# Reshaping a nanobody against Ribonuclease M5 1

The starting design was a 118-residue nanobody (VHH) modelled against an acidic, largely helical face of Ribonuclease M5 1 from Ligilactobacillus salivarius.

Target sequence: MKIKEVIVVEGKDDTKRIQMAVNADTLETRGSAISDETLDQIEDLYDKRGVIVFTDPDFSGEKIRKIITEAIPGVKHAFLTKHDAAPSHKGSLGVEHASPEAIREALAHLYTEVPDGEPLISREDLAVAGLTSGPQAKEYRRRLGEYLRIGYTNGKQLYKRLKLFQITPDEFKKALEYIKNEDNY

Starting nanobody: QGQLVESGGGLVQPGGSLRLSCADAGDNIGLYSVAWYRQAPGKERELVARIFRIGGITYADFVKGRFTISRDNAKSTLYLQMNSLKPEDTAMYYCARKSAEVPGFPYWGQGTRVTVSA

Predicted complex (target, then binder):
Amino acid sequence: MKIKEVIVVEGKDDTKRIQMAVNADTLETRGSAISDETLDQIEDLYDKRGVIVFTDPDFSGEKIRKIITEAIPGVKHAFLTKHDAAPSHKGSLGVEHASPEAIREALAHLYTEVPDGEPLISREDLAVAGLTSGPQAKEYRRRLGEYLRIGYTNGKQLYKRLKLFQITPDEFKKALEYIKNEDNY
Amino acid sequence: QGQLVESGGGLVQPGGSLRLSCADAGDNIGLYSVAWYRQAPGKERELVARIFRIGGITYADFVKGRFTISRDNAKSTLYLQMNSLKPEDTAMYYCARKSAEVPGFPYWGQGTRVTVSA
């Protein structure tokens, strides 16, 4: 599987893991702080090849994703679940822990932000679905984020992410049917 | 290419406002990424705000909503609206522009001085 776009990752271990899964070039950031020089390089690569942001599904990785997106709103996004990014032993979440299959699946489901889009899924829709309160809400949000490949979020951030990536009511309904069927888990 | 010329600096009291301008005689403000940098005495030059070629905008963390970068392509002018100024904002302010030929910001103005003191 050959990827045209340059994949922005956090470090060299992420690069190694991605290159086990796909034929791609990467650009590595420097920790949670992204330099102006790196943003400059990302802008140039965006013009020439396109850019995919594929950072860890944690606070640091989401901060880097936000900074890059503010600079270059047209970048594409790949997301791993926290489960797929989990280390086999002690350690932090990371793309470097994901299986080649999980990486290929994330790269098959790319998002581009639509910052001015109207919400397609209301806050009431989330509440009726049991995603905001109740004993199962946290688990349902986890399953939903995994199914839709939009990353794990708390209830407040889930609304923002569904809006940002323009998840349709039909996609949302289909996802709810899947995640609430305990036979799938 | 053209020359970048900053203006609008001056002496202002804390809490005051200034609007910096940067004119580009080469009419390239709308074609490339543009930025404001600043340098206080004895410190390294640091990014204040940037407009990316495709329209994205970033600000340094210390700006905290006090400054607004903008450009007017018809006038070939970059602006920095600076509100709620603090003594820490005292610096020489430079505009900078990218080019197609080399990485980084090869074009810089001579700067305009901003002094914030009681």

Residues are numbered sequentially along each chain, without an antibody numbering scheme. All structures and binding effects here were computed, not measured, and may be mistaken.

The nanobody leaned mainly on its second binding loop, CDR2. There, Arg50 formed salt bridges with target Asp36, Asp40 and Glu43, and Arg53 paired with target Asp47. Binder Phe52, Ile54 and Thr58 rested on a neighboring, more hydrophobic patch, while Ile57 made a backbone hydrogen bond with target Glu70. From CDR3, Lys98 reached target Asp40, Glu43 and Asp44.

## Trial 1: G56L

Binder Gly56, in CDR2, only grazed target Glu70, Ala71 and Pro73. Our calculations indicated that G56L disfavored complex formation. No reliable pose emerged, so the cause was uncertain, although this loop arrangement may have lacked room for leucine. The starting design was retained.

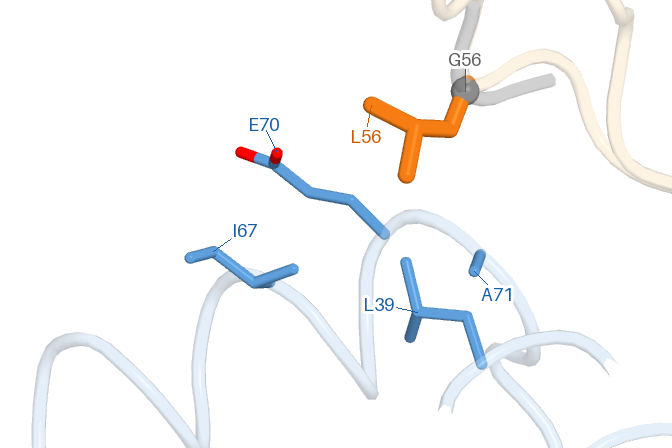
G56L near target Leu39, Ile67, Glu70 and Ala71, with the old binder overlaid on the new pose, the old residue gray, the new orange and the target blue. Dashes in these pictures mark polar contacts in a single prediction; some don't hold up in repeat predictions, and the text doesn't count them.

## Trial 2: A100G

Binder Ala100, in CDR3, had no persistent contact with the target. Taken on its own, A100G appeared to favor predicted binding slightly, and it was carried forward. Glycine made no lasting contact either, so the contacts did not explain the gain.

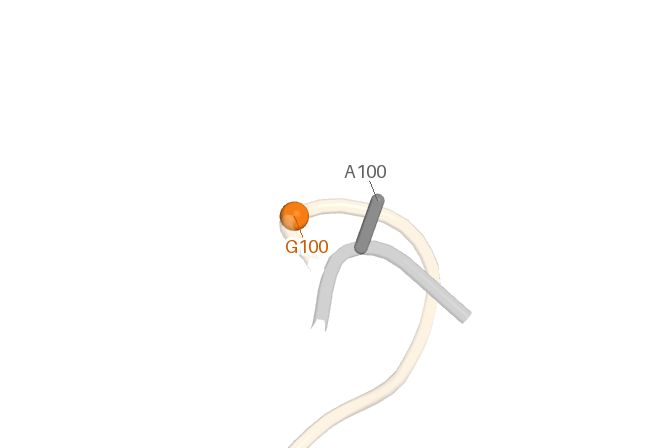
A100G, with no target residue near enough to draw.

## Trial 3: F52N

Binder Phe52, in CDR2, lay against target Leu39, Glu43 and Ala71. With F52N, the nanobody was predicted to bind far less strongly, and the mutation was discarded. The complex could not be modelled with confidence. A small polar amide probably could not replace the ring's broad nonpolar contact.

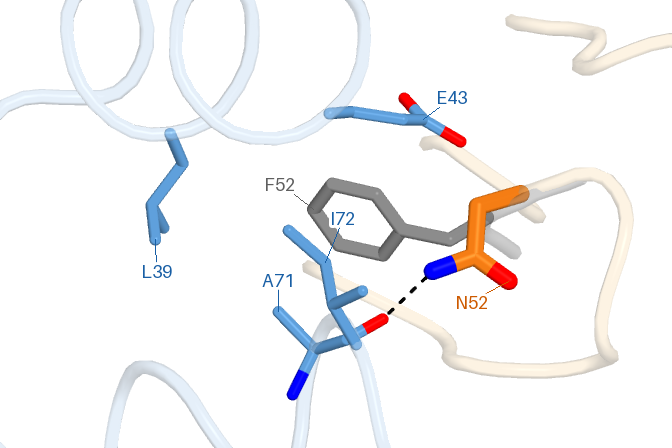
F52N beside target Leu39, Glu43, Ala71 and Ile72.

## Trial 4: I54G

Binder Ile54, in CDR2, packed against target Tyr46, Ile72 and Pro73. Our calculations indicated that I54G strongly favored complex formation, and it joined A100G in the best design so far.

Gly54 made a backbone-to-backbone hydrogen bond with target Ala71. Target Glu43 gained a hydrogen bond from binder Ser33 and traded its bond to the binder Arg53 backbone for packing against that residue. Binder Arg50 settled against target Asp40, while binder Thr58 left target Ala71. Removing the branched side chain probably let the loop seat more closely, which outweighed the lost hydrophobic contact.

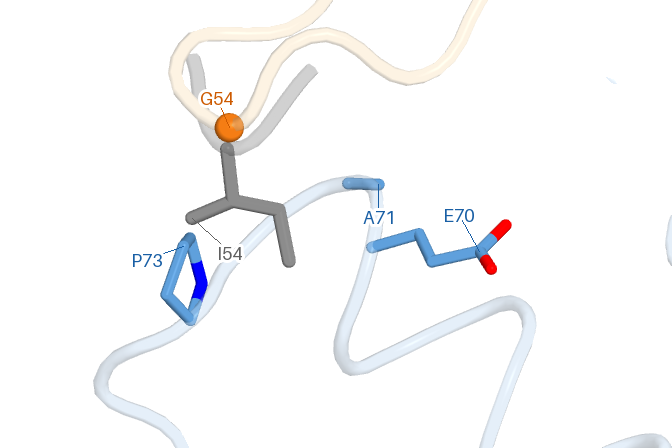
I54G near target Glu70, Ala71 and Pro73, with the old binder overlaid on the new pose.

## Trial 5: G54K

G54K put a long, positive side chain on the binder glycine that now bonded to target Ala71. By itself, it appeared to disfavor predicted binding sharply and was dropped. No dependable pose was found. Any attraction to the acidic target was probably outweighed by crowding or backbone strain.

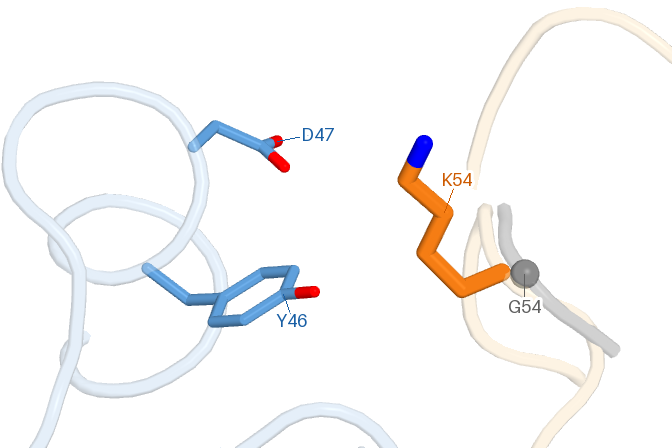
G54K near target Tyr46 and Asp47, with the old binder overlaid on the new pose.

## Trial 6: T58S

Binder Thr58, in CDR2, now both hydrogen-bonded to and packed against target Asp36. With T58S, the nanobody was expected to bind less strongly, so threonine stayed.

Serine kept the hydrogen bond but lost the packing. Target Asp36 also lost its contact with binder Leu47 and its salt bridge to binder Arg50, and binder Phe52 slipped off target Glu43. Threonine's methyl group may have helped to brace this edge of the interface.

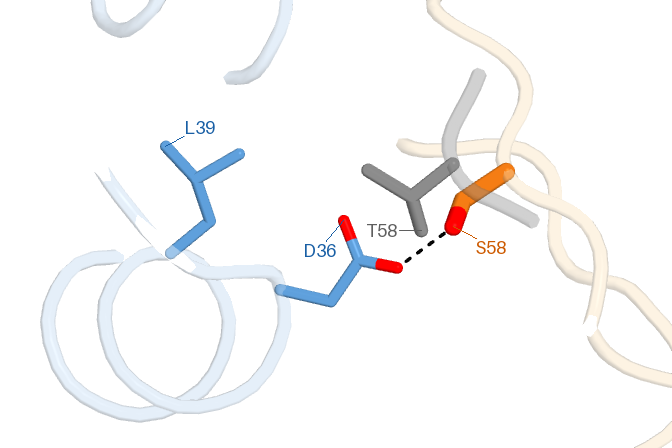
T58S beside target Asp36 and Leu39.

## Trial 7: P103Y

Binder Pro103, in CDR3, rested on target Asp44. Our calculations indicated that P103Y was roughly neutral toward complex formation, and it was not adopted. Tyrosine touched target Asp44 and Lys48, and the backbone of binder Glu101 bonded to that lysine, but binder Phe52 lost contact with target Glu43. The gains and losses may have cancelled.

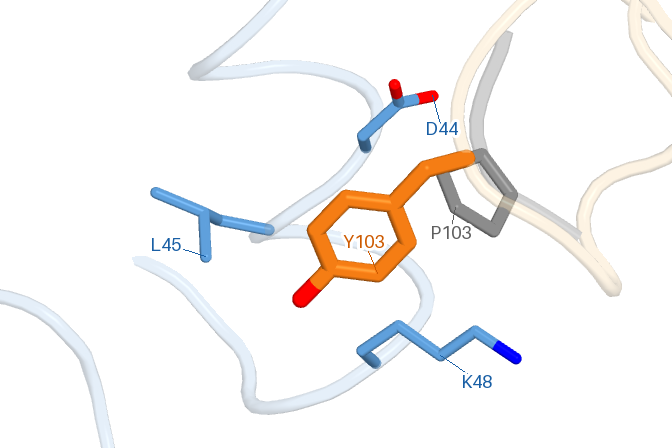
P103Y beside target Asp44, Leu45 and Lys48.

## Trial 8: G54L+G100A+V102T

Before these mutations, binder Gly54 bonded to target Ala71, binder Gly100 brushed target Asp47, and binder Val102 had no stable partner. Taken together, G54L+G100A+V102T appeared to disfavor predicted binding greatly, and the set was rejected.

Leu54 lay against target Tyr46 without the backbone bond, while Ala100 and Thr102 made no lasting contacts. Binder Arg53 lost its salt bridge and packing with target Glu43 and regained its original backbone bond. The earlier results made position 54 the likeliest cause, though the mutations were not separated.

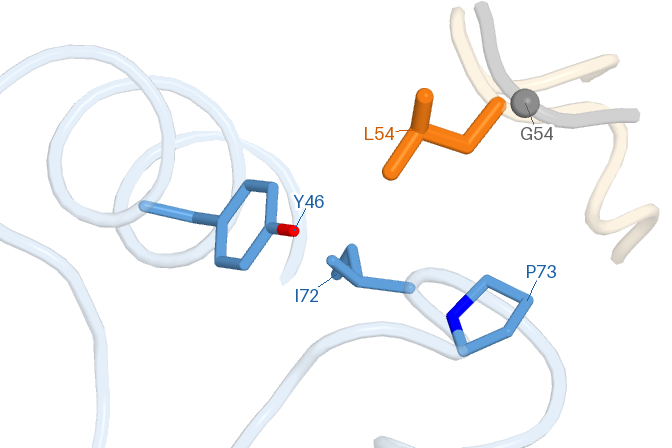
G54L near target Tyr46, Ile72 and Pro73, with the old binder overlaid on the new pose.

## Trial 9: K98H

Binder Lys98 formed salt bridges with target Asp40 and Asp44 and lay along Glu43. With K98H, the nanobody was predicted to bind much less strongly, and lysine was kept.

Histidine still touched target Glu43 and hydrogen-bonded to Asp44, but the salt bridges vanished, as did the one between binder Arg50 and target Asp36. Being shorter and mostly uncharged at neutral pH, histidine probably complemented this acidic cluster poorly.

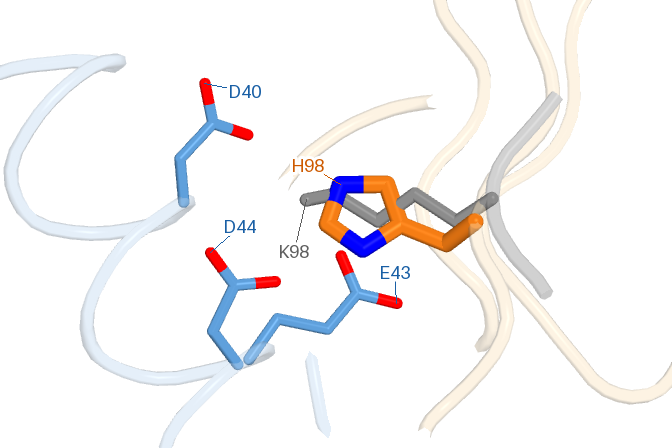
K98H beside target Asp40, Glu43 and Asp44.

## Trial 10: S33A

Binder Ser33, in CDR1, hydrogen-bonded to target Glu43. Taken on its own, S33A appeared to disfavor modelled binding severely and was discarded. The mutant had no trustworthy pose. Because alanine lacks only the hydroxyl, the result suggested that this small polar contact helped to anchor the nanobody.

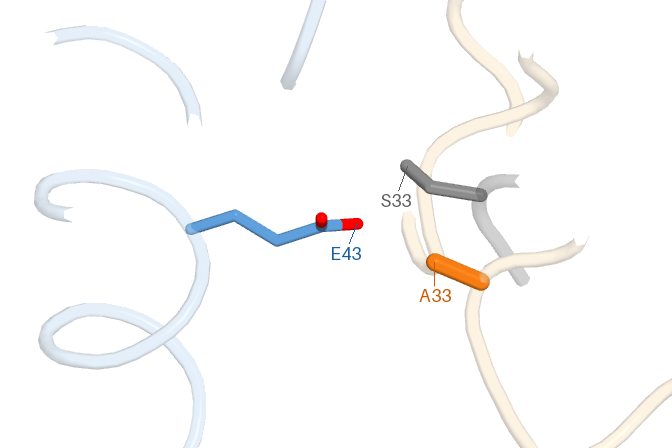
S33A beside target Glu43.

## Trial 11: V102K

Binder Val102, in CDR3, did not consistently touch the target. With V102K, the nanobody was expected to bind about as strongly, and valine remained. Lysine found no steady partner, and binder Pro103 lost its contact with target Asp44. Positive charge apparently offered little unless it was placed within reach of a carboxylate.

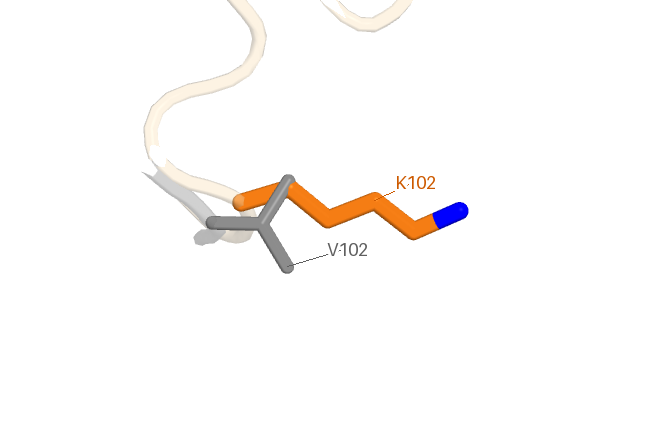
V102K, with no target residue near enough to draw.

## Trial 12: R50N

Binder Arg50 formed salt bridges with target Asp36 and Asp40. Our calculations indicated that R50N was about neutral toward complex formation, so the best design so far stood.

Asn50 hydrogen-bonded to target Asp36. Binder Phe52 and Lys98 made new contacts with target Asp40, and that lysine also paired with target Glu43. These neighbors may have compensated for the missing arginine.

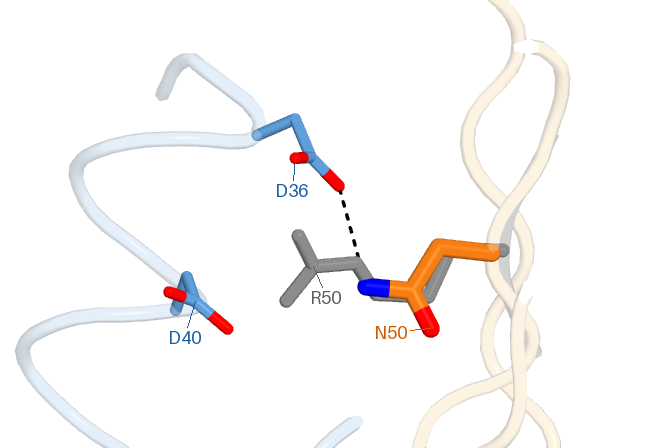
R50N beside target Asp36 and Asp40.

## Trial 13: G104N

Binder Gly104, in CDR3, bonded through its backbone to target Asp44. In isolation, G104N appeared to disfavor predicted binding heavily and was rejected.

Asparagine made no stable contact, and the pose shifted. Binder Arg50 and Arg53 found new salt bridges, but binder Ser33 lost its bond to target Glu43. The loop probably needed glycine's small size or conformational freedom to present its backbone.

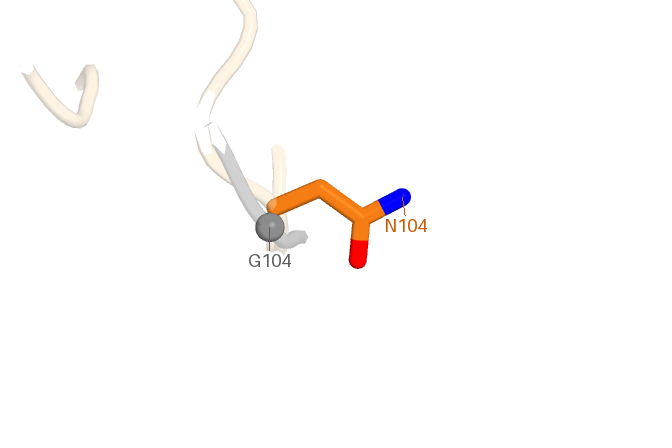
G104N, with the old binder overlaid on the new pose and no target residue near enough to draw.

## Trial 14: G54H

G54H placed a ring where binder Gly54 met the backbone of target Ala71. The mutant was predicted to bind far less strongly, and glycine stayed. No convincing pose was obtained. Aliphatic, charged and aromatic residues had now all fared poorly here, suggesting that bulk mattered more than side-chain chemistry.

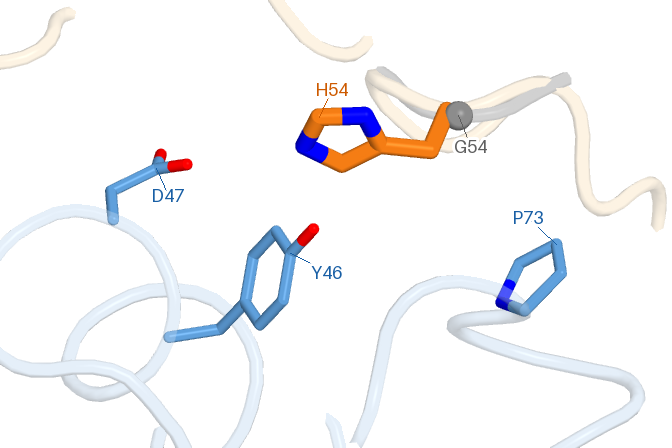
G54H near target Tyr46, Asp47 and Pro73, with the old binder overlaid on the new pose.

## Trial 15: F52W+K98H+G100T

Binder Phe52 covered target Leu39, Glu43 and Ala71, binder Lys98 paired with target Asp40 and Asp44, and binder Gly100 skimmed target Asp47. Our calculations indicated that F52W+K98H+G100T strongly disfavored complex formation, and the set was dropped.

The pose was too uncertain to interpret. K98H alone had been very damaging and could have accounted for the loss, so little could be concluded about its companions.

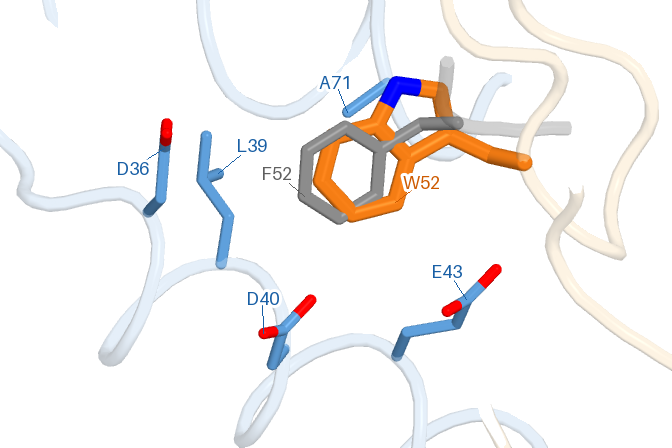
F52W beside target Leu39, Asp40, Glu43 and Ala71.

## Trial 16: F52W+G56L+S99T

Binder Phe52 still lay on target Leu39, Glu43 and Ala71. Binder Gly56 shared a backbone hydrogen bond with target Glu70, and binder Ser99, in CDR3, had no regular contact. Taken together, F52W+G56L+S99T appeared to favor predicted binding, and all three entered the best design so far.

Trp52 kept the ring's contacts and extended to target Asp40. Leu56 exchanged the backbone bond for packing on target Glu70 and Ala71, while Thr99 remained unengaged. Binder Arg50 and Lys98 gained salt bridges to target Glu43, although the arginine lost its pairing with target Asp36.

Broader packing plausibly explained the gain, but no single mutation could be credited. G56L had been unfavorable in the starting design, so its effect may have depended on Gly54 or on the accompanying mutations.

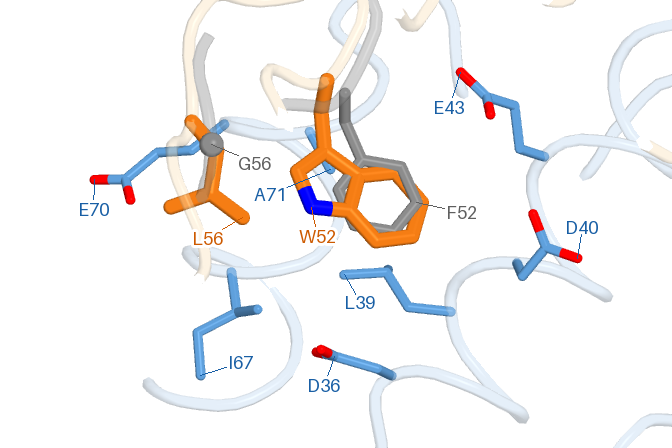
F52W and G56L among target Leu39, Asp40, Glu43, Ile67, Glu70 and Ala71.

## Trial 17: R50H

Binder Arg50 now paired with target Asp40 and Glu43. With R50H, the nanobody was predicted to bind about as strongly, and arginine was retained. Histidine only brushed target Asp36 and Asp40, but binder Leu47, Trp52 and Thr58 picked up contacts with target Asp36. As with asparagine, nearby residues seemed to make up the difference.

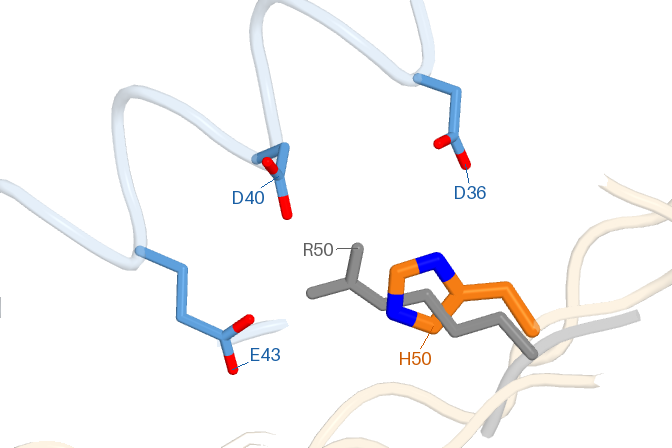
R50H beside target Asp36, Asp40 and Glu43.

## The final design

The best design overall carried F52W+I54G+G56L+S99T+A100G. Its predicted binding was far better than that of the starting design, and its interface was modelled with moderate confidence.

Final nanobody: QGQLVESGGGLVQPGGSLRLSCADAGDNIGLYSVAWYRQAPGKERELVARIWRGGLITYADFVKGRFTISRDNAKSTLYLQMNSLKPEDTAMYYCARKTGEVPGFPYWGQGTRVTVSA

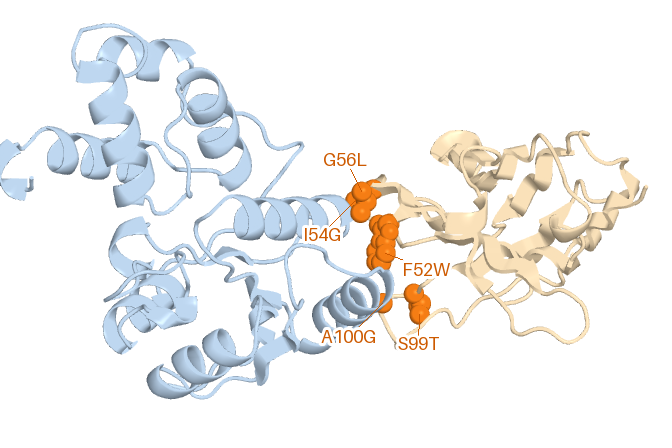
The final complex, with the target pale blue, the binder pale orange and the side chains that differ from the start as orange spheres.

## What this target wants from a binder

The predictions favored precisely placed partners for the target's acidic helical surface. Binder Lys98 supplied a long, positive side chain to target Asp40, Glu43 and Asp44, and binder Ser33 offered a hydroxyl to target Glu43. Binder Arg53 paired with target Glu43 and Asp47, though it was never varied.

For the patch around target Leu39 and Ala71, they favored a large aromatic residue at binder position 52, with tryptophan doing best in combination with Leu56 and Thr99. Threonine was preferred to serine at binder position 58. Glycine was favored at binder positions 54 and 104, where the backbone itself bonded to target Ala71 and Asp44, respectively.

Binder positions 50, 102 and 103 tolerated the substitutions tried but gained nothing from them. The predictions argued against adding side chains at positions 54 and 104, placing a small polar residue at 52, or removing the hydroxyl at 33 or the positive charge at 98.